Biochemist: An aspartate on one of the target's helices faces a pair of binder arginines. What are these proteins?

Structural biologist: The target is an MTH1187 family thiamine-binding protein from Nitrososphaerota, and the binder is a nanobody, numbered sequentially along its chain. All structures and binding effects here are computed, not measured.

Biochemist: The target sequence is: MITAEISLVHVGSRSGTSMSKEIAIAFDAISGIKDLRATLTPLGTQIQSNSMVDILNAINIAHEAVKSSGIKRIISIVHIDERLDKEQNLDQKVDSVINKLK

The starting nanobody is: QVQLQESGGGLVQAGGSLRLSCAASGSISNVFMTGWYRQAPGKEREFVAGILRRGLTIYADSVKGRFTISRDNAKNTVYLQMNSLKPEDTAVYYCAVLAVRRLPGTRGLYVAVTYWGQGTQVTVSS

The predicted pose of the binder on its target:
């Protein structure tokens, strides 16, 4: 299982400081990809798949979808976790931490 | 095969209103966004407004607050209500459908305009 997060940190050519529309555009595009789980969070879109190709497709689709709305510059941060010793999904990452706090 | 037919363009005085319609014939799969682009003489085609498959609406800054995009799924039609029109809004307006596509011979995905309408002229006089 591969887990990742994509965060849009800057989108150009649009007035104002809000990026919520661009984040929504990216999330909507990513969540249409077959065999990919996507979860919207306050800081980005978290994704998981058994295939690195699907993670890379999600990154590319996020950028292309935002560009299609007339945006001329995008800066994003991508965090990828490929765990080879153990199967772990996004929920289990959170549960592992929460369980240590009990 | 899908065809997009725009209507509702024309000549209007500044400050006036027009409503554009885009009717789709046929089935459209993997749609990401349906929207409107415009092209003034000597300029590049630019994004105006779009509506995503889940209903989120997005607008170019130049039209925000004046234009409203909406969709009637029963009629397979998208509308652009254009209020407070300015001479700078003069252009050919194109309906477009954007979809997620697969690169032939790979697993790679991309977003592209899959269908364009023929365009409708909007002219705003001073």
């Amino acid at each position: 299982m591969i887990t990742a997060e994509i965060s849009l940190v800057h989108v150009g050519s649009r007035s104002g400081t809000s990026m919520s529309k661009e984040i929504a555009i990216a999330f909507d595009a990513i969540s249409g990809i077959k065999d990919l789980r996507a979860t919207l969070t306050p800081l980005g879109t978290q994704i998981q798949s058994n295939s690195m190709v699907d993670i890379l497709n999600a990154i590319n689709i996020a950028h292309e979808a935002v560009k299609s709305s007339g945006i001329k510059r995008i800066i994003s941060i991508v965090h990828i976790d490929e765990r080879l010793d153990k199967e772990q999904n996004l929920d289990q990452k959170v549960d592992s931490v929460i369980n240590k706090l009990k | 095969q899908v065809q997009l037919q725009e209507s509702g363009g024309g000549l209007v005085q500044a400050g006036g209103s027009l409503r554009l319609s885009c009717a789709a014939s046929g089935s459209i799969s993997n749609v990401f966004m349906t929207g409107w682009y415009r092209q003034a003489p000597g300029k590049e085609r630019e994004f105006v407004a779009g509506i995503l498959r889940r209903g989120l609406t997005i607008y170019a800054d130049s039209v925000k607050g004046r234009f409203t995009i909406s969709r009637d799924n029963a009629k397979n039609t998208v509308y652009l209500q254009m209020n407070s029109l300015k001479p700078e809004d003069t252009a050919v307006y194109y309906c477009a459908v954007l979809a997620v596509r697969r690169l032939p011979g790979t697993r790679g995905l991309y977003v592209a305009v899959t269908y364009w309408g023929q365009g409708t002229q909007v002219t705003v006089s001073s």

Is binding better with leucine in place of Arg54 in CDR2, plus phenylalanine for Arg107 and valine for Leu109 in CDR3?

Structural biologist: No, it's predicted to be far worse. Arg54 and Arg107 form salt bridges with the target's Asp28 and Asp54 respectively, which hydrocarbon side chains cannot do. Leu109 rests on the target's Ile33, Asn57 and Ile61. The variant has no reliable pose, so explanations are inferences.

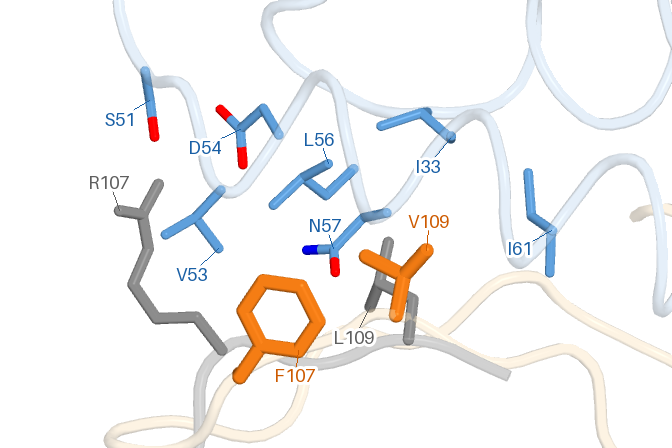
Valine for Leu109 and phenylalanine for Arg107 near the target's Ile33, Asp54 and Ile61, with old side chains gray, new ones orange and target residues blue. Dashes in these pictures mark polar contacts in a single prediction; a bond that most other predictions lack is treated as absent in the text.

Biochemist: Would ordering tyrosine in place of Arg54, isoleucine for Thr57 and leucine for Arg107 give me a better binder?

Structural biologist: No, a much worse one is expected. No convincing complex emerges. Thr57, in CDR2, bonds to the target's Lys21 through its backbone, which isoleucine could also do, so I suspect the missing charges.

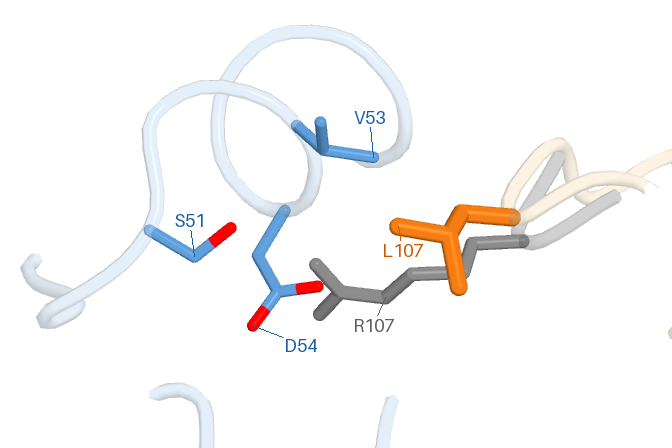
Leucine for Arg107 near the target's Ser51, Val53 and Asp54.

Biochemist: True or false: lysine in place of Phe32 in CDR1, with phenylalanine for Arg107, would cost some binding.

Structural biologist: True, a large loss is predicted, and the docking is uncertain. Phe32 covers the target's Ile25, Ala29 and Ala65, a nonpolar patch that probably suits a charge poorly. Arg107's salt bridge is sacrificed too.

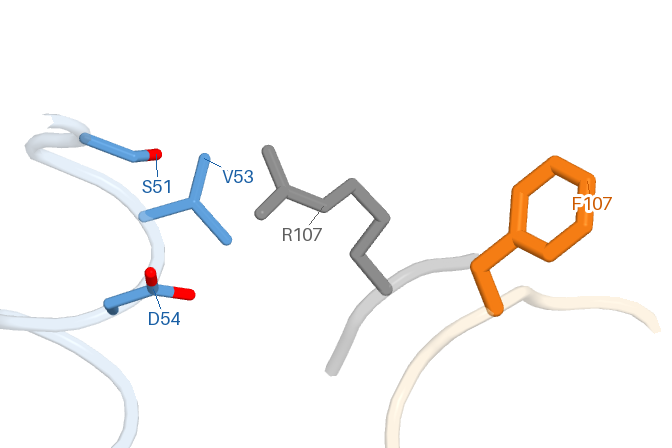
Phenylalanine for Arg107, laid onto the earlier pose, near the target's Ser51, Val53 and Asp54.

Biochemist: How do phenylalanine in place of Leu52 in CDR2, glutamine for Gly108 and threonine for Leu109 change binding?

Structural biologist: They erode it sharply in the prediction, leaving no trustworthy pose. Leu52 fits against the target's Ile25 and Asp28, where a ring may crowd, and threonine offers less nonpolar surface than Leu109. Gly108 only grazes the target.

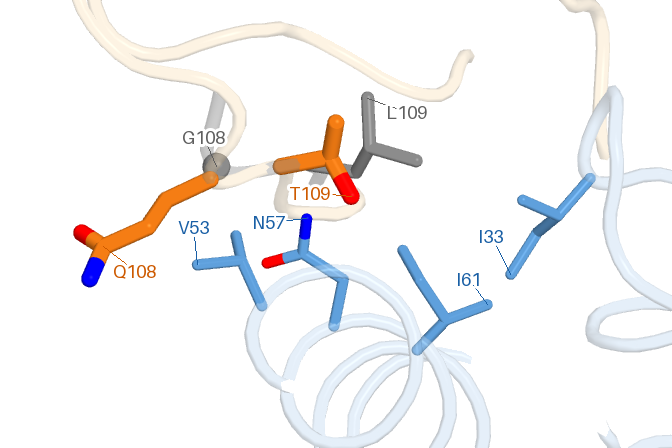
Threonine for Leu109 and glutamine for Gly108 near the target's Ile33, Asn57 and Ile61.

Biochemist: Does lysine in place of Leu52, with serine for Arg54, make a better binder?

Structural biologist: No, a far worse one, as modelled. Its placement is unresolved, but lysine would bring charge against the target's Ile25, and serine cannot replace the salt bridge to Asp28.

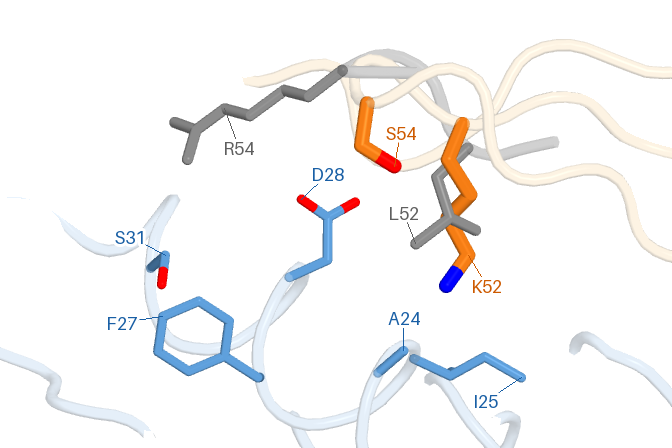
Lysine for Leu52 and serine for Arg54 near the target's Ile25, Asp28 and Ser31.

Biochemist: Estimate the effect of isoleucine in place of Arg53 in CDR2, with alanine for Leu98 and valine for Arg107 in CDR3.

Structural biologist: It likely impairs binding severely. Arg53 also pairs with the target's Asp28, so both aspartates lose a partner, perhaps explaining why no dependable pose appears. Leu98 merely brushes the target's Ser68.

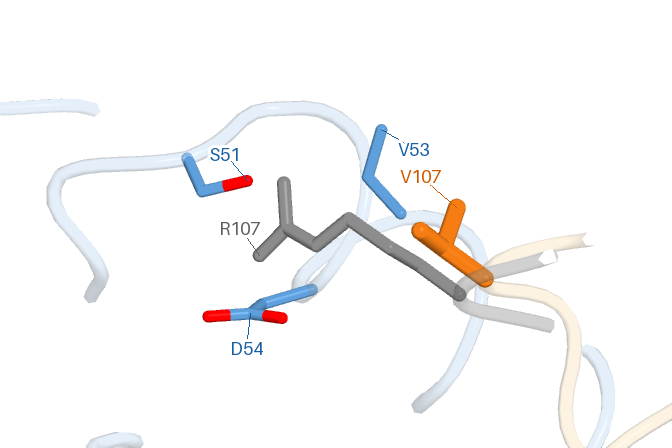
Valine for Arg107 near the target's Ser51, Val53 and Asp54.

Biochemist: Is binding better with tyrosine in place of Leu52, plus aspartate for Val100 and lysine for Val111 in CDR3?

Structural biologist: No, it's predicted to be worse, with an unreliable pose. Val111 lies on the target's Ile61 and Glu64, and Val100 skims Ile61. Charges may be unwelcome beside that isoleucine, or tyrosine may overfill Leu52's space.

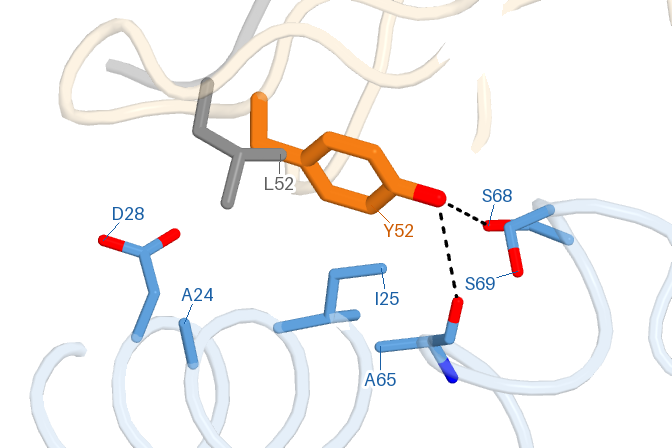
Tyrosine for Leu52 near the target's Ala24, Ile25 and Asp28.

Biochemist: Would ordering asparagine in place of Thr34 in CDR1, with arginine for Gly108 and histidine for Tyr110 in CDR3, give me a better binder?

Structural biologist: Yes, a better one is predicted, and it becomes the working design. The contacts don't explain why. Before and after, binder position 34 has no stable contact, 108 grazes the target's Asn57, and 110 grazes its Asn60, Ile61 and Glu64.

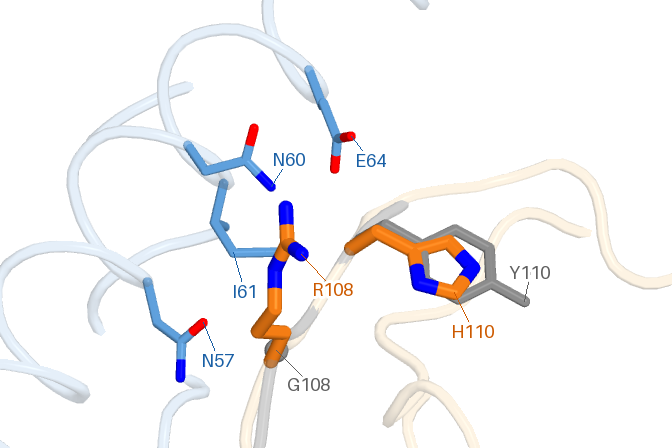
Histidine for Tyr110 and arginine for Gly108 near the target's Asn57, Asn60, Ile61 and Glu64.

Biochemist: True or false: arginine in place of Leu52, with glutamine for Arg53, would cost some binding.

Structural biologist: True, much is lost in the prediction, along with any clear pose. The charge moves from a position that pairs with the target's Asp28 to one against Ile25, where leucine probably fits better.

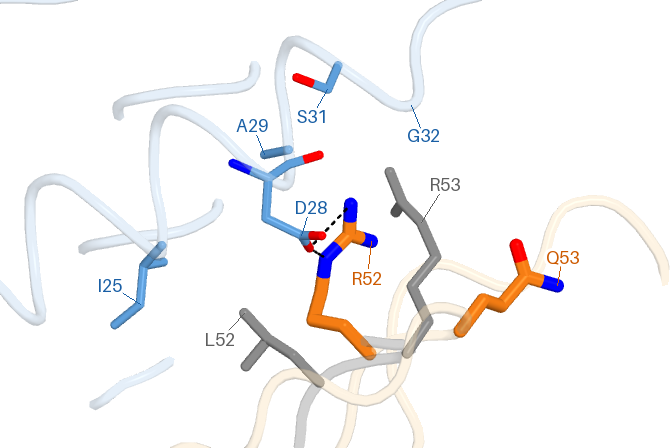
Arginine for Leu52 and glutamine for Arg53 near the target's Ile25 and Asp28.

Biochemist: How do serine in place of Thr57, phenylalanine for Tyr59 in CDR2 and phenylalanine for Val111 change binding?

Structural biologist: They erode predicted binding. Binder positions 57 and 59 lose backbone hydrogen bonds to the target's Lys21 and Arg14. Phe111 reaches the target's Ala65 and Ser68 but gives up Ile61 and the backbone bond to Glu64, apparently a poor trade.

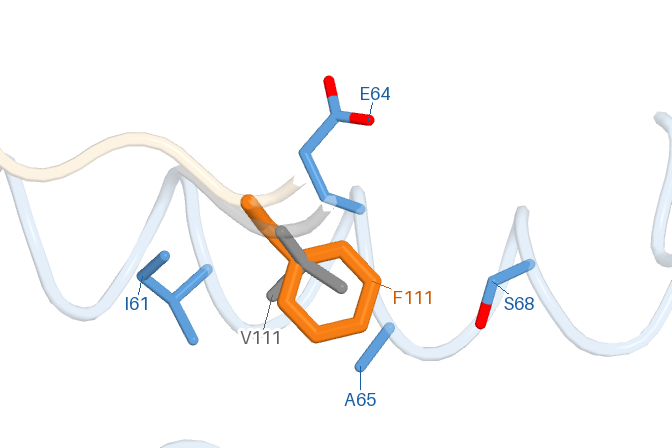
Phenylalanine for Val111 near the target's Ile61, Glu64, Ala65 and Ser68.

Biochemist: Does lysine in place of Arg54, with leucine for Ala112 in CDR3, make a better binder?

Structural biologist: Yes, it's predicted to, and this is the new working design. Lys54 drops the salt bridge to the target's Asp28, but Leu112 reaches Glu64 and Ala65, where alanine had no steady contact. The pose shifts, settling Val100 on the target's Ala29 and Gly32. The added packing may outweigh the lost pairing.

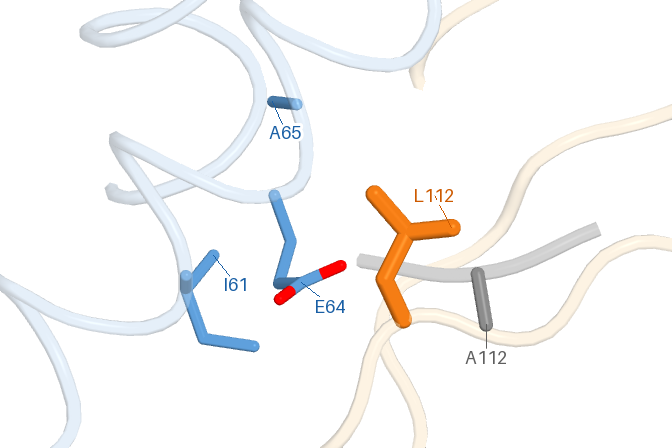
Leucine for Ala112 near the target's Ile61, Glu64 and Ala65, with the old binder laid onto the new pose.

Biochemist: Estimate the effect of threonine in place of Val100, with asparagine for Arg108.

Structural biologist: It likely maintains binding, so the working design stands. Arg108 by now has a salt bridge with the target's Asp54. Asparagine hydrogen-bonds there instead, while Arg107 takes up the bridge, perhaps compensating. Thr100 keeps the target's Ala29 but loses Gly32.

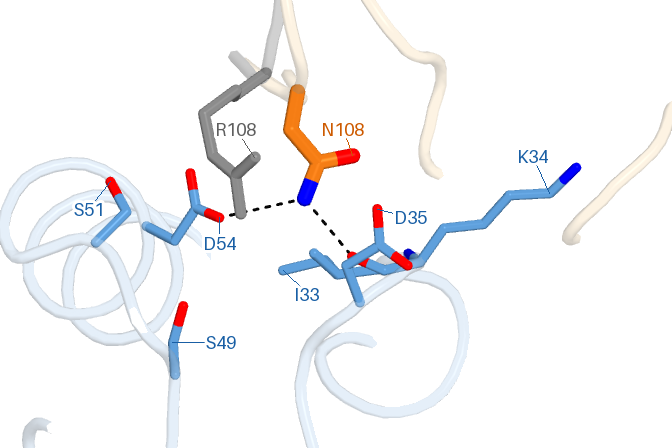
Asparagine for Arg108 near the target's Lys34 and Asp54.

Biochemist: Is binding better with tryptophan in place of Arg53, leucine for Arg102 in CDR3 and tyrosine for Leu112?

Structural biologist: No, it's computed to be worse. Tyr112 keeps the target's Glu64 but loses Ala65, suggesting leucine fits that surface better. Trp53 loses arginine's light touch on the target's Asp28 and Ser31, and position 102 makes no lasting contact either way.

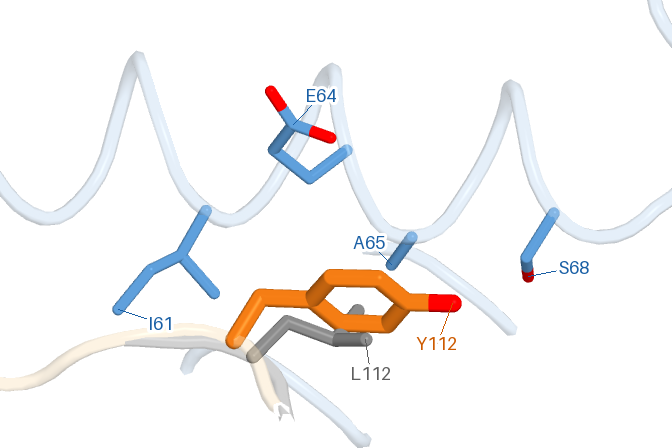
Tyrosine for Leu112 near the target's Glu64 and Ala65.

Biochemist: Would ordering serine in place of Asn30 in CDR1, with isoleucine for Leu98, give me a better binder?

Structural biologist: No, an equivalent one is expected, so neither is kept. Serine loses Asn30's hydrogen bond to the backbone of the target's Gly32, while Ile98, like leucine, just brushes Ser68. New packing by the binder's Phe32 and Met33 may offset the loss.

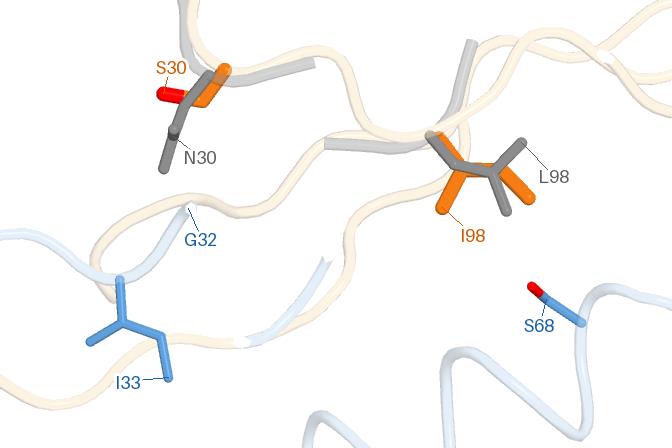
Serine for Asn30 and isoleucine for Leu98 near the target's Gly32 and Ser68.

Biochemist: True or false: tyrosine in place of Leu56 in CDR2, with phenylalanine for Arg108, would cost some binding.

Structural biologist: True, the prediction is weaker binding. Phe108 lies against the target's Asp54 with no polar group to offer it. Tyr56 trades the target's Lys21 for Ala24, and the binder's framework Asp61 loses its hold on Arg14 and Ser15. Any of these could contribute.

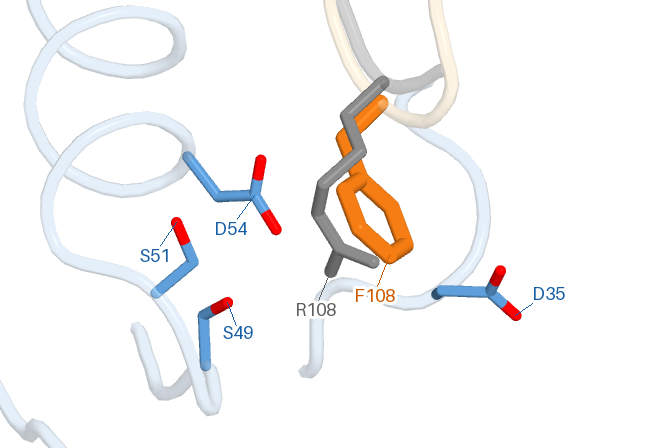
Phenylalanine for Arg108 near the target's Ser51 and Asp54.

Biochemist: How do histidine in place of both Asn30 and Arg53, and valine for His110, change binding?

Structural biologist: They erode it heavily, as modelled. His110 now nestles against the target's Ile33 and Lys34, hydrogen-bonding to Lys34's backbone. Valine has no side-chain donor and sits on the target's Asn57 and Ile61 instead. His30 loses the bond to Gly32, and His53 only skims Asp28. Since losing Asn30 was tolerated earlier, I suspect position 110.

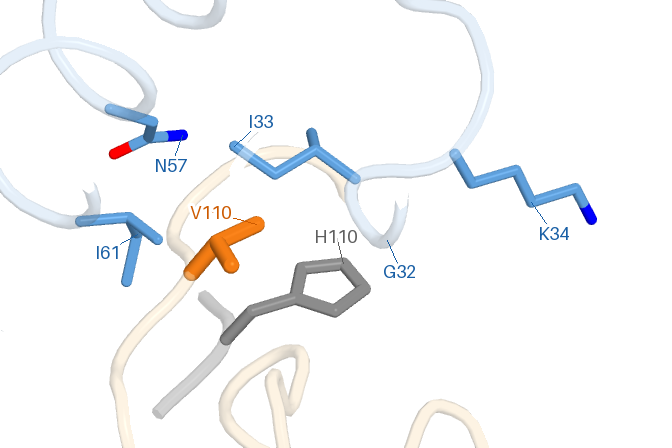
Valine for His110 near the target's Ile33, Lys34, Asn57 and Ile61.

Biochemist: Does tyrosine in place of Leu56, with lysine for Leu112, make a better binder?

Structural biologist: No, a far worse one is predicted. Tyr56 again trades the target's Lys21 for Ala24. Lys112 leaves the target's Glu64 and Ala65 despite the opposite charge on offer, suggesting that spot favors nonpolar packing. The pose also shifts, and Thr57 loses its backbone bond.

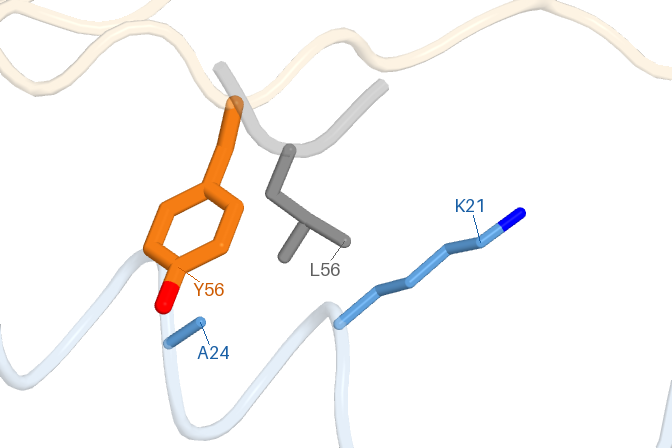
Tyrosine for Leu56 near the target's Lys21 and Ala24.

Biochemist: Estimate the effect of tyrosine in place of Ile58 in CDR2, with threonine for His110.

Structural biologist: It likely impairs binding greatly. Tyr58 keeps the target's Lys21 and Ile25, adds Ser69 and hydrogen-bonds to Glu22. But Thr110 retains only packing on the target's Asn57, and Arg108 loses its salt bridge. The extra contacts seem not to repay those losses.

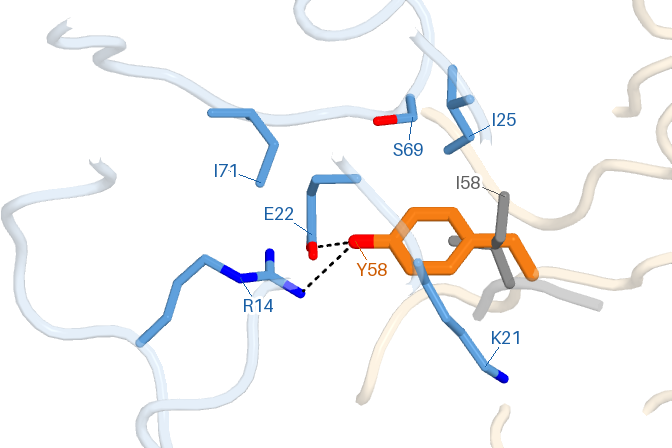
Tyrosine for Ile58 near the target's Lys21, Glu22, Ile25 and Ser69.

Biochemist: Is binding better with arginine in place of Lys54, aspartate for Leu56 and serine for Arg108?

Structural biologist: Better, yes, in the prediction, and all are carried forward. Arg54 regains its salt bridge with the target's Asp28, while Ser108 hydrogen-bonds to Asp54, so a neutral polar group seems sufficient there. Asp56 gives up the target's Lys21, but Phe32, Met33 and Ile58 gain packing. No single change can take the credit.

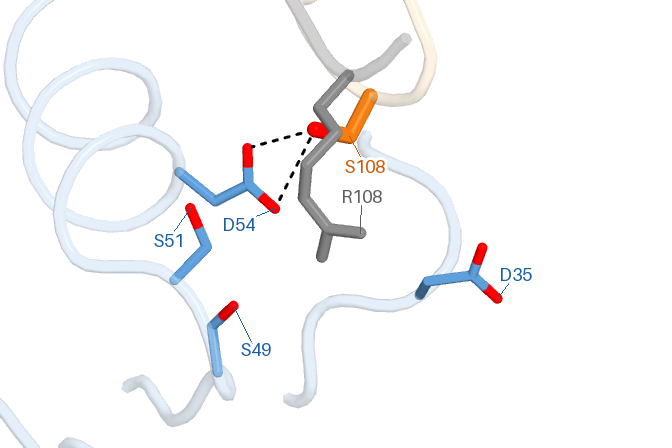
Serine for Arg108 near the target's Ser51 and Asp54.

Biochemist: Which design is best overall?

Structural biologist: That one, with a confidently modelled interface and far better predicted binding than the start. It carries Asn34, Asp56, Ser108, His110 and Leu112, with Arg54 restored.

Its sequence is: QVQLQESGGGLVQAGGSLRLSCAASGSISNVFMNGWYRQAPGKEREFVAGILRRGDTIYADSVKGRFTISRDNAKNTVYLQMNSLKPEDTAVYYCAVLAVRRLPGTRSLHVLVTYWGQGTQVTVSS

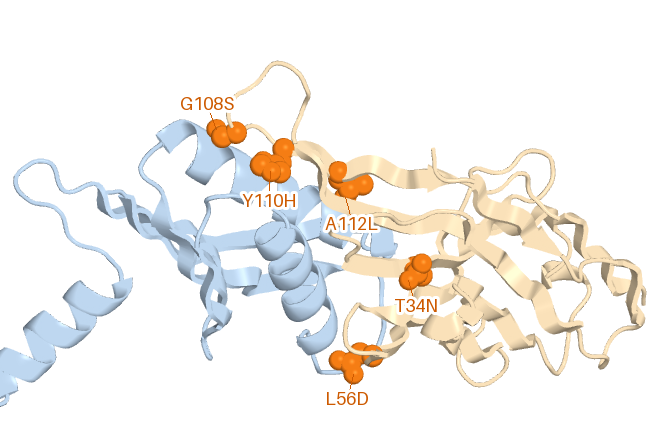
The final complex, with the target pale blue, the binder pale orange and side chains that differ from the start as orange spheres.

Biochemist: So what does this target want from a binder?

Structural biologist: The predictions favor nonpolar cover for its helices: the binder's Phe32, Leu52 and Ile58 around Ile25, Val100 on Ala29 and Gly32, and Leu112 on Glu64 and Ala65. They favor arginine at binder position 54 for the target's Asp28, a polar side chain at 108 for its Asp54, and histidine at 110 for the backbone of its Lys34. The binder's framework helps, with Tyr37 bonding to Ser68, Phe47 resting on Ser69 and Asp61 bonding to Ser15.

Changes always come in groups, so the warnings are inferences. The predictions disfavor charges or rings at binder positions 52 and 112, small branched replacements for His110, and hydrocarbon side chains in place of the arginines that pair with the target's aspartates.